Editing a minibinder against an IrrE N-terminal-like domain protein

The target was an IrrE N-terminal-like domain-containing protein from Alphaproteobacteria, possibly one domain of a longer chain. Its binding site was mostly helical, with hydrophobic side chains bordered by charged ones.

Target sequence: MNLSEQWDVLTEARNSIPVPVLSLPAPLGLKFRQAFLGGDVSGMLEKDGNTFLLTVNALDPYTRQRFTVSHELGHFMLHRHLVGDGIDDDRAYRSTEVGKYHNTLIGPKEETEANKFAANLLMPRDAINRERVRLKDDVGAMASLFEVSRHAMSIRMGVPFTG

Starting 64-residue binder: MTEEEKEFYEKYEEKKESYGISKDAKGTLSYDEKRKFYIYEVEGKKVYFTNNFDDDTAFLMFED

Folding the sequences together gives this model.
């Protein structure tokens, strides 16, 4: 599956409310698992032979797991050339936030890009603009509808977050 | 060239060496009308560029 075909998978998924991000790894050609990663790790993307493995922390709240998957899909789409497993050359690699070493090619700029990708994937602008009229800018209702945190929805809608 | 094409080249030049593309390599830029993104073919590789994924957020994507 080439990148144009992967883009088509993402474009089709964004026609749903909520966007079914936990179902996206398989049609994109990734392996996916929910695993216990400890309290300080949200997820990771690792190269696994000729494919990628996306892991999300099963201890996180559901909306956080959805954001984490979307964030790691951002790394898959934008930064896959920077992701390494370290297995073939016997050196330890750190990928994303798991204890594997990576040669520092994924930094703050790449994290910002992945976060923007995640927001755009989870909260399509046309759906946001339509539904916020219907729901009268109720941030809680909007967050519930799109299955994202109230904080993420407040940012997307351009309104102050009040807790 | 358009402002979008300028943005592509600025982002591409910054990242191309990390993708293993030669410093002086020259490629061919085309536009996919169906998907609304640019494709740059260089040294047998494809680089994709879009600012049409909501909010005019620009993404540069490398195909291996």
């Amino acid at each position: 599956m080439n990148l144009s075909e992967q883009w088509d998978v993402l474009t089709e998924a964004r026609n749903s409310i909520p966007v079914p991000v936990l179902s996206l790894p398989a049609p994109l050609g990734l392996k996916f698992r929910q695993a216990f990663l400890g309290g300080d790790v949200s997820g990771m993307l690792e190269k696994d032979g000729n494919t990628f493995l996306l892991t999300v922390n099963a201890l996180d709240p559901y909306t956080r797991q959805r954001f984490t998957v979307s964030h790691e899909l951002g790394h898959f789409m934008l930064h896959r050339h920077l992701v390494g497993d370290g297995i073939d050359d016997d050196r330890a690699y750190r990928s994303t936030e798991v204890g594997k070493y990576h040669n520092t090619l994924i930094g703050p700029k790449e994290e910002t890009e992945a976060n923007k990708f995640a927001a755009n994937l989870l909260m399509p602008r046309d759906a946001i603009n339509r539904e916020r009229v219907r729901l009268k800018d109720d941030v809680g209702a909007m967050a519930s509808l799109f299955e994202v945190s109230r904080h993420a929805m407040s940012i997307r809608m351009g309104v102050p977050f009040t807790g | 060239m358009t402002e979008e094409e300028k943005e592509f080249y600025e982002k591409y030049e910054e990242k191309k060496e990390s993708y293993g593309i030669s410093k002086d390599a020259k490629g061919t830029l085309s536009y996919d009308e169906k998907r609304k993104f640019y494709i740059y073919e260089v040294e047998g590789k494809k680089v994709y560029f879009t600012n049409n994924f909501d909010d005019d957020t620009a993404f540069l994507m490398f195909e291996d």

All structures and binding effects here were predicted by a model, and none was measured in an experiment.

At the start, binder Phe37, Tyr48, Thr50, Phe59 and Met61 reached from strands onto a patch including target Leu3, Trp7, Met77, Leu78 and Phe117. A binder loop placed Phe53 against target Trp7 and offered Asp54 and Asp55 to nearby arginines. Each step made a pair of edits to the parent, meaning the best design so far.

The first step changed binder Lys15 to Asn and Glu63 to Gln. The predicted outcome for target engagement was a loss. Asn15 traded a salt bridge with target Glu113 for a hydrogen bond to Lys109, while Gln63 kept the hydrogen bond to the backbone of target Leu3. Binder Asp55 also lost both its salt bridges, so reduced charge pairing was a plausible cause.

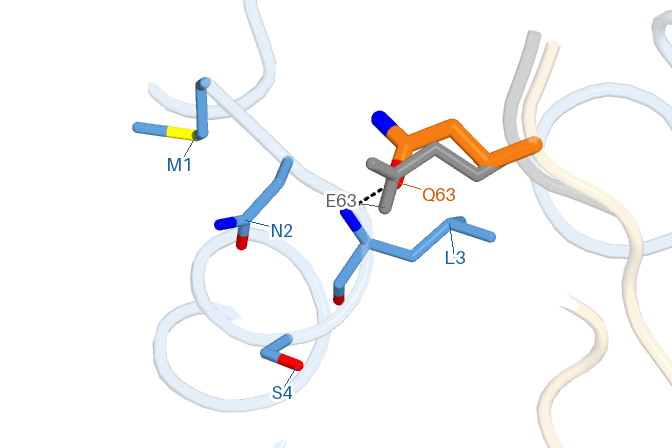
Binder Glu63 to Gln near target Met1, Asn2, Leu3 and Ser4, with the old side chain gray, the new one orange and target residues blue. Each close-up shows one of several predicted models, with close polar atoms joined by dashes; the text follows the consensus of the predictions, so the two can differ.

With binder Phe59 changed to Trp and Leu60 to Pro, the variant was predicted to bind less tightly than the parent. Phe59 had rested against target Leu78 and Phe117, whereas Trp59 met Lys116 instead. Position 60 only grazed target Leu78 either way. The larger ring may have fitted poorly, and proline, lacking a backbone amide hydrogen, may have disturbed the strand.

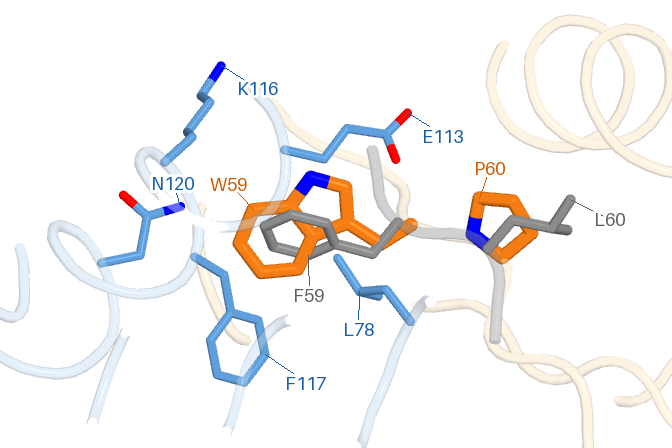
Binder Phe59 to Trp and Leu60 to Pro near target Leu78, Lys116 and Phe117.

Next came binder Asp54 to Tyr and Glu63 to Tyr. The computed consequence was greatly weakened binding. Asp54 had formed salt bridges with target Arg14 and Arg156, and Glu63 had held the backbone of target Leu3. Tyrosine brought bulk and removed charge at both places, but the variant could not be placed reliably, leaving its contacts unknown.

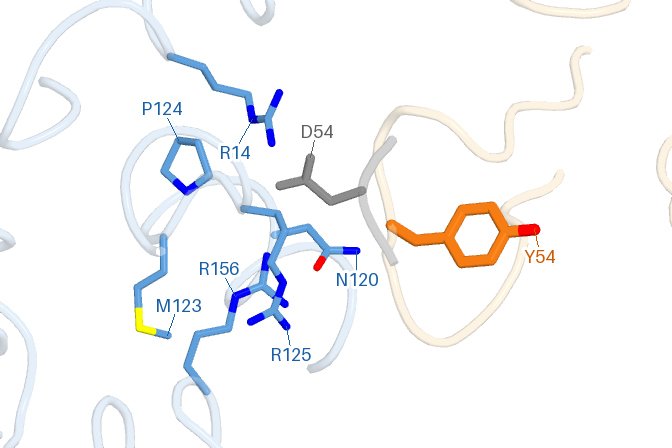
Binder Asp54 to Tyr near target Arg14, Asn120, Arg125 and Arg156.

Given binder Phe53 to Ile and Phe62 to Trp, the variant was expected to fall far short of the parent. Phe53 had nestled among target Trp7, Arg14, Phe117, Asn120 and Leu121, while Phe62 only brushed the target. No dependable binding arrangement emerged to show whether the branched isoleucine or the bulky tryptophan was the trouble.

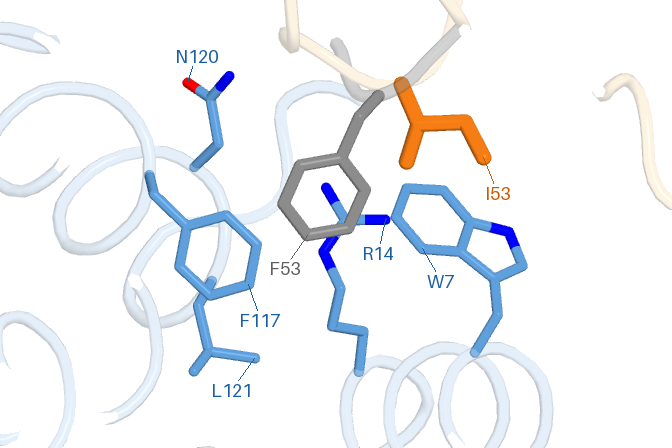
Binder Phe53 to Ile, overlaid on the parent's pose, near target Trp7, Arg14 and Phe117.

For binder Phe37 to Leu with Phe53 to Thr, the modelled interface bound far worse. Both phenylalanines had leaned on target Trp7. Removing two aromatic partners of that ring together may have cost too much packing, although the new complex was too uncertain to inspect.

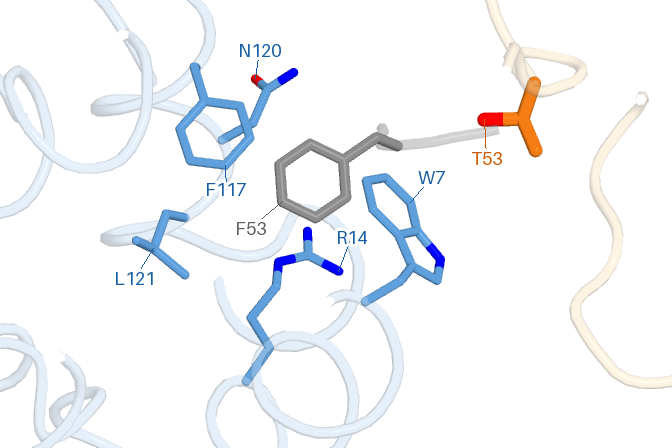
Binder Phe53 to Thr, overlaid on the parent's pose, near target Trp7, Phe117 and Asn120.

Another step paired binder Phe37 to Leu with Phe53 to Met. The predicted outcome was a large loss of binding. Methionine is longer and more hydrophobic than threonine, yet this variant also found no convincing position. The shared loss of Phe37 beside target Trp7 was a reasonable suspect.

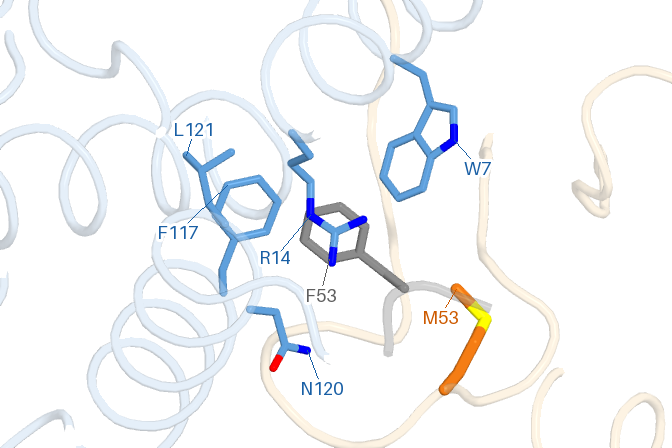
Binder Phe53 to Met, overlaid on the parent's pose, near target Trp7, Phe117 and Leu121.

With binder Glu14 changed to Ala and Glu63 to Asp, the model suggested much looser binding than the parent's. Glu14, on the first helix, had made a salt bridge with target Lys109 that alanine could not replace. The shorter Asp63 may have struggled to reach the backbone of target Leu3, though the variant's placement was too doubtful to confirm this.

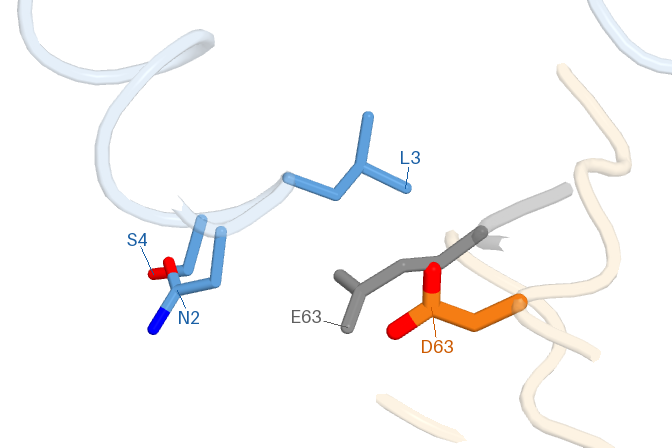
Binder Glu63 to Asp near target Asn2, Leu3 and Ser4.

The next edits were binder Arg35 to Lys and Met61 to Phe. Their computed consequence was weakened binding. Lys35, in a loop, kept the salt bridge to target Asp8 and hydrogen bonded to Ser4, though no longer to its backbone. Phe61 touched the same hydrophobic residues as Met61, while the binder loop around position 54 gained some contacts and shed others. These mixed changes offered no clear explanation.

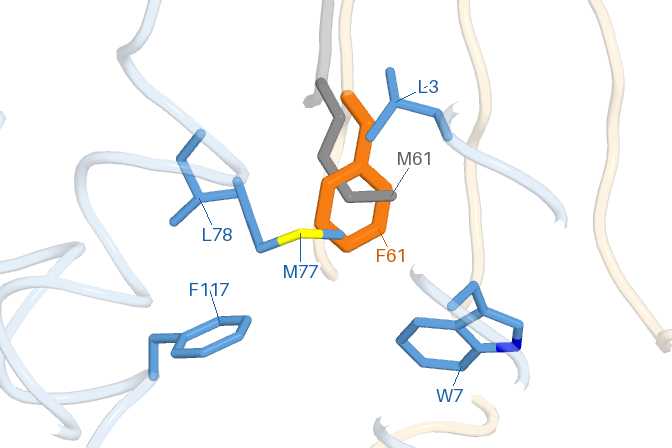
Binder Met61 to Phe near target Leu3, Trp7, Met77 and Leu78.

Given binder Val47 to Ile and Phe53 to Met, the variant was expected to surpass the parent in binding, and both edits were carried forward. Met53 kept the same target neighbours, with its backbone hydrogen bond moving from Asn120 to Arg14. Strand position 47 had no lasting target contact before or after. Binder Ser18 and Thr57 gained hydrogen bonds to target His81 and Asn120, while Asp55 lost its salt bridges. A flexible methionine or altered packing within the binder may have let the interface settle differently. Unlike the earlier Met53 variant, this one retained Phe37.

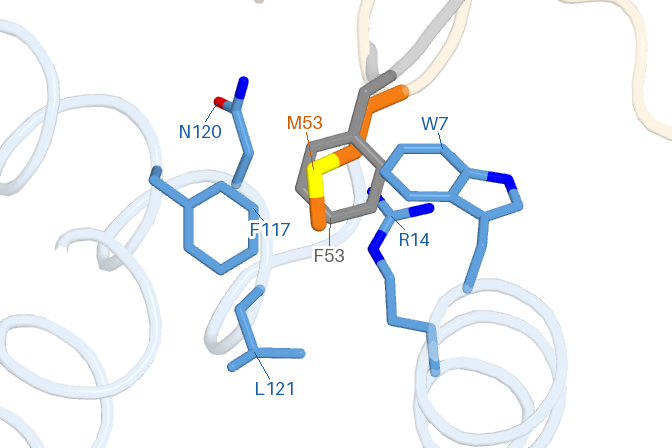
Binder Phe53 to Met near target Trp7, Arg14, Phe117 and Asn120.

For binder Lys15 to Glu with Arg35 to Tyr, the modelled interface bound far worse. Lys15 had paired with target Glu110 and Glu113. Glu15 found target Lys109 but sat close to the like charge of Glu113. Tyr35 still lay against target Ser4 and Asp8, without arginine's hydrogen bond or salt bridge. Both edits probably spoiled the charge match.

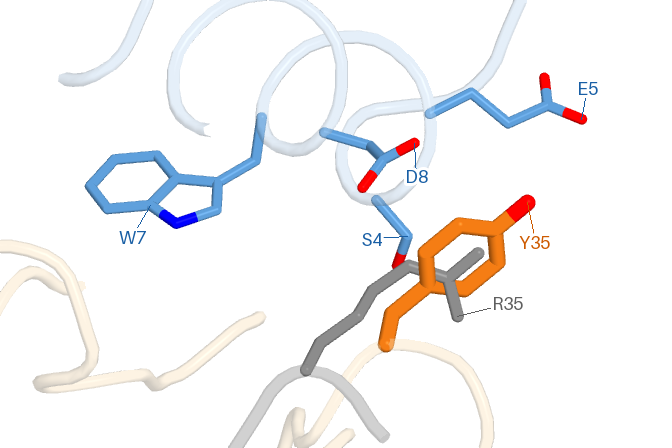
Binder Arg35 to Tyr near target Ser4, Trp7 and Asp8.

Then came binder Thr50 to Val and Phe62 to Leu. The predicted outcome was an improvement, and this variant became the parent. Val50 stayed against target Trp7, swapping a hydroxyl for a methyl that may have suited the ring better. Leu62 touched target His81, as the parent's Phe62 had. Binder Tyr48 and Met61 picked up contacts with target Ser4 and Leu78, respectively, suggesting a snugger fit of the strands, although the Ser18 hydrogen bond disappeared.

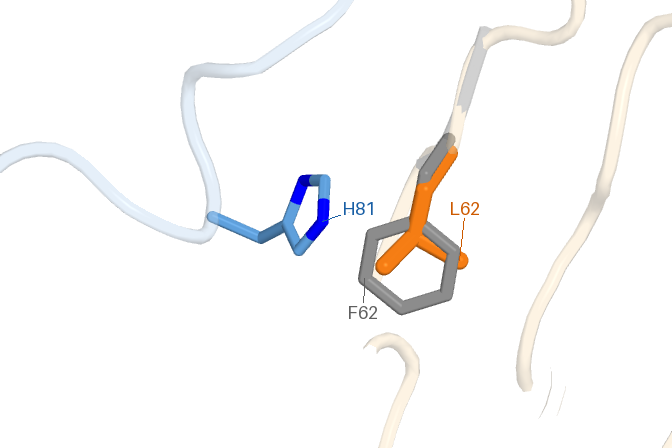
Binder Phe62 to Leu beside target His81.

With binder Lys15 changed to Glu and Tyr48 to Arg, the variant was predicted to bind far less tightly than the parent. Lys15 had paired with target Glu113, and Tyr48 had covered target Leu3 and Ser4. Charge repulsion and a charged group beside a leucine were plausible penalties, but no trustworthy complex was available to check.

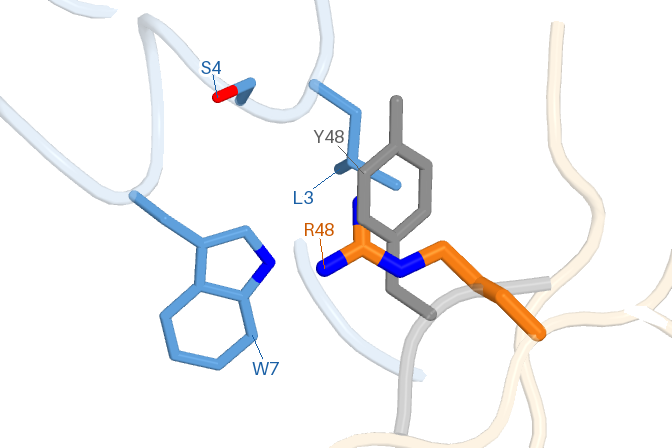
Binder Tyr48 to Arg near target Leu3, Ser4 and Trp7.

The following step changed binder Phe37 to Arg and Leu62 to Met. The computed consequence was weakened binding. Arg37 stayed on target Trp7 and added hydrogen bonds to Ser4 and a salt bridge with Asp8, while Met62 remained against target His81. However, binder Arg35 lost its hold on target Ser4, and Met61 left target Leu78. The new arginine may have competed with Arg35 for the same partners.

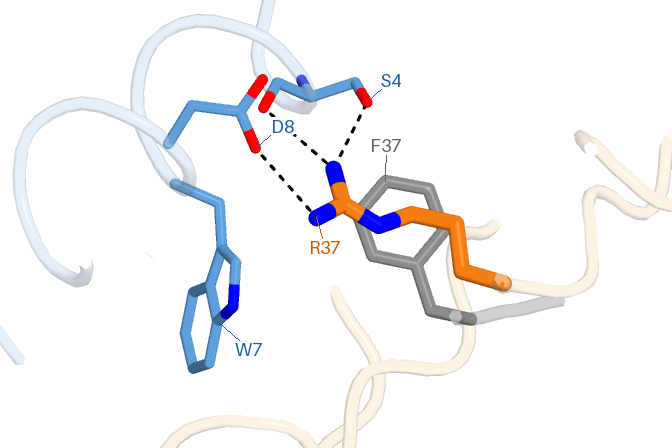
Binder Phe37 to Arg near target Ser4, Trp7 and Asp8.

Given binder Leu62 to Tyr and Glu63 to Asp, the variant was expected to fall far short of the parent. Tyr62 still met target His81, but Asp63 lost contact with target Asn2 and the hydrogen bond to the Leu3 backbone. This fitted the idea that position 63 needed glutamate's reach, though tyrosine's bulk could also have contributed.

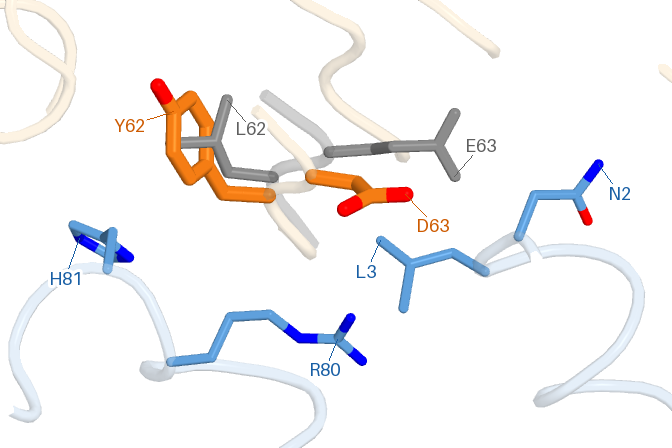
Binder Leu62 to Tyr and Glu63 to Asp near target Asn2, Leu3, Arg80 and His81.

For binder Asp54 to Trp with Met61 to Glu, the modelled interface bound far worse. Asp54 had paired with target Arg14 and Arg156, and Met61 had sat among target Leu3, Trp7, Met77 and Leu78. The new contacts could not be resolved, but burying a carboxylate in that greasy patch was probably costly, and tryptophan may have crowded the loop.

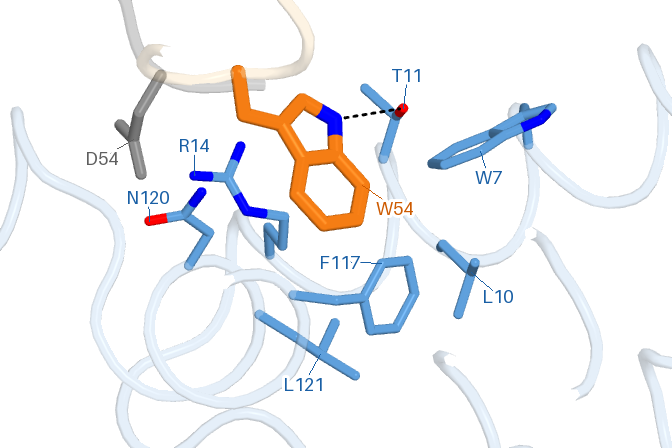
Binder Asp54 to Trp near target Trp7, Arg14, Phe117 and Asn120.

Next were binder Met53 to Thr and Asp56 to Gln. The predicted outcome was about no change, so the parent stayed. Of methionine's target neighbours, Thr53 kept only Asn120, and Gln56 gave up a salt bridge with target Arg125. New links from binder Asp54 to target Asn120 and from binder Asp55 to target Arg156 may have compensated.

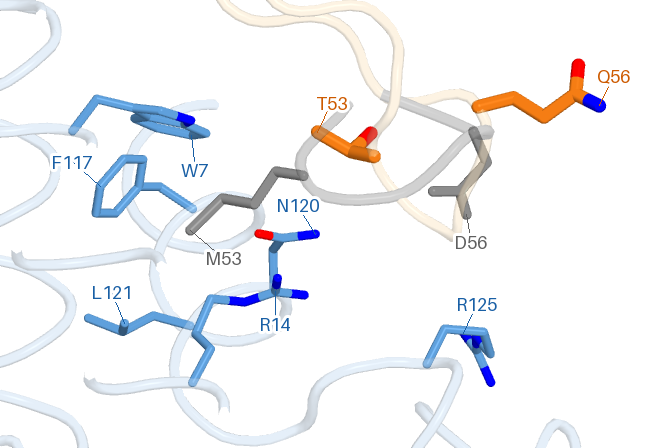
Binder Met53 to Thr and Asp56 to Gln near target Trp7, Asn120 and Arg125.

With binder Lys11 changed to Met and Asp54 to Asn, the variant was predicted to bind more tightly than the parent, and both edits were kept. Helix position 11 made no consistent target contact in either form. Asn54 gave up aspartate's contacts, including the salt bridges with target Arg14 and Arg156, and hydrogen bonded to target Asp126, which an aspartate would tend to repel. Binder Asp55 took over target Arg156 and Asn120, while Met53 lost some packing. The loop may have found a better arrangement, though an indirect effect of Met11 could not be excluded.

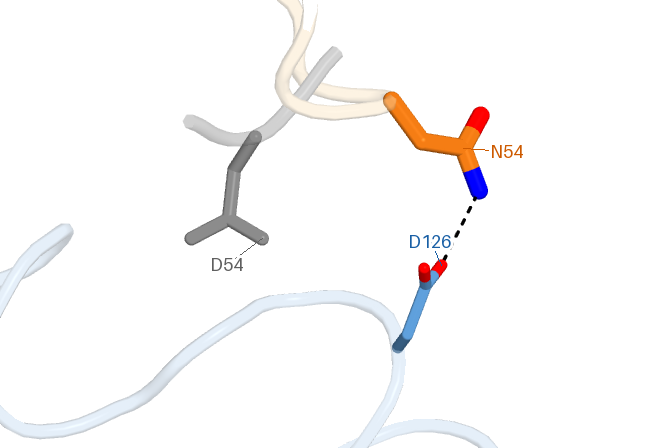
Binder Asp54 to Asn beside target Asp126, with the old binder overlaid on the new pose.

That variant was the best overall, carrying Lys11 to Met, Val47 to Ile, Thr50 to Val, Phe53 to Met, Asp54 to Asn and Phe62 to Leu. It was predicted to bind far better than the start, with a confidently modelled interface.

Final binder: MTEEEKEFYEMYEEKKESYGISKDAKGTLSYDEKRKFYIYEVEGKKIYFVNNMNDDTAFLMLED

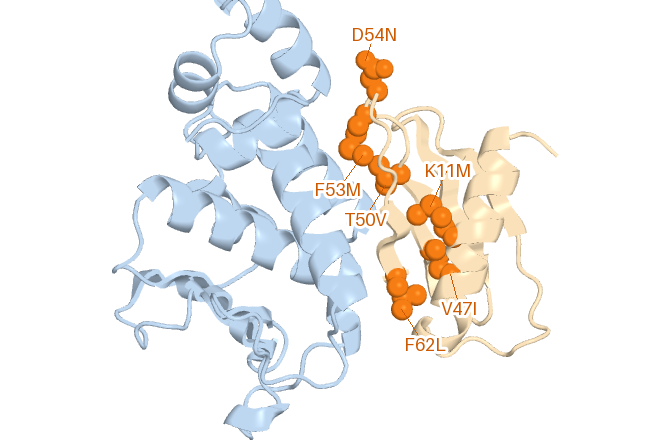
The final complex, with the target pale blue, the binder pale orange and side chains that differ from the start as orange spheres.

The predictions favored a hydrophobic binder face over target Leu3, Trp7, Met77, Leu78 and Phe117, built from aromatic Phe37, Tyr48 and Phe59 with Val50 and Met61. At its edges they favored positive binder residues at 15 and 35, facing target Glu113 and Asp8, a glutamate at 63 to reach the target Leu3 backbone, and leucine at 62 beside target His81. The binder loop was more adaptable, doing best with flexible Met53, neutral polar Asn54 and acidic Asp55. Because edits were paired, these preferences remained inferences, as did the things to avoid: replacing Phe37, putting charge into the hydrophobic face, reversing the charge at 15, shortening Glu63, and placing large aromatics at 54 or 62.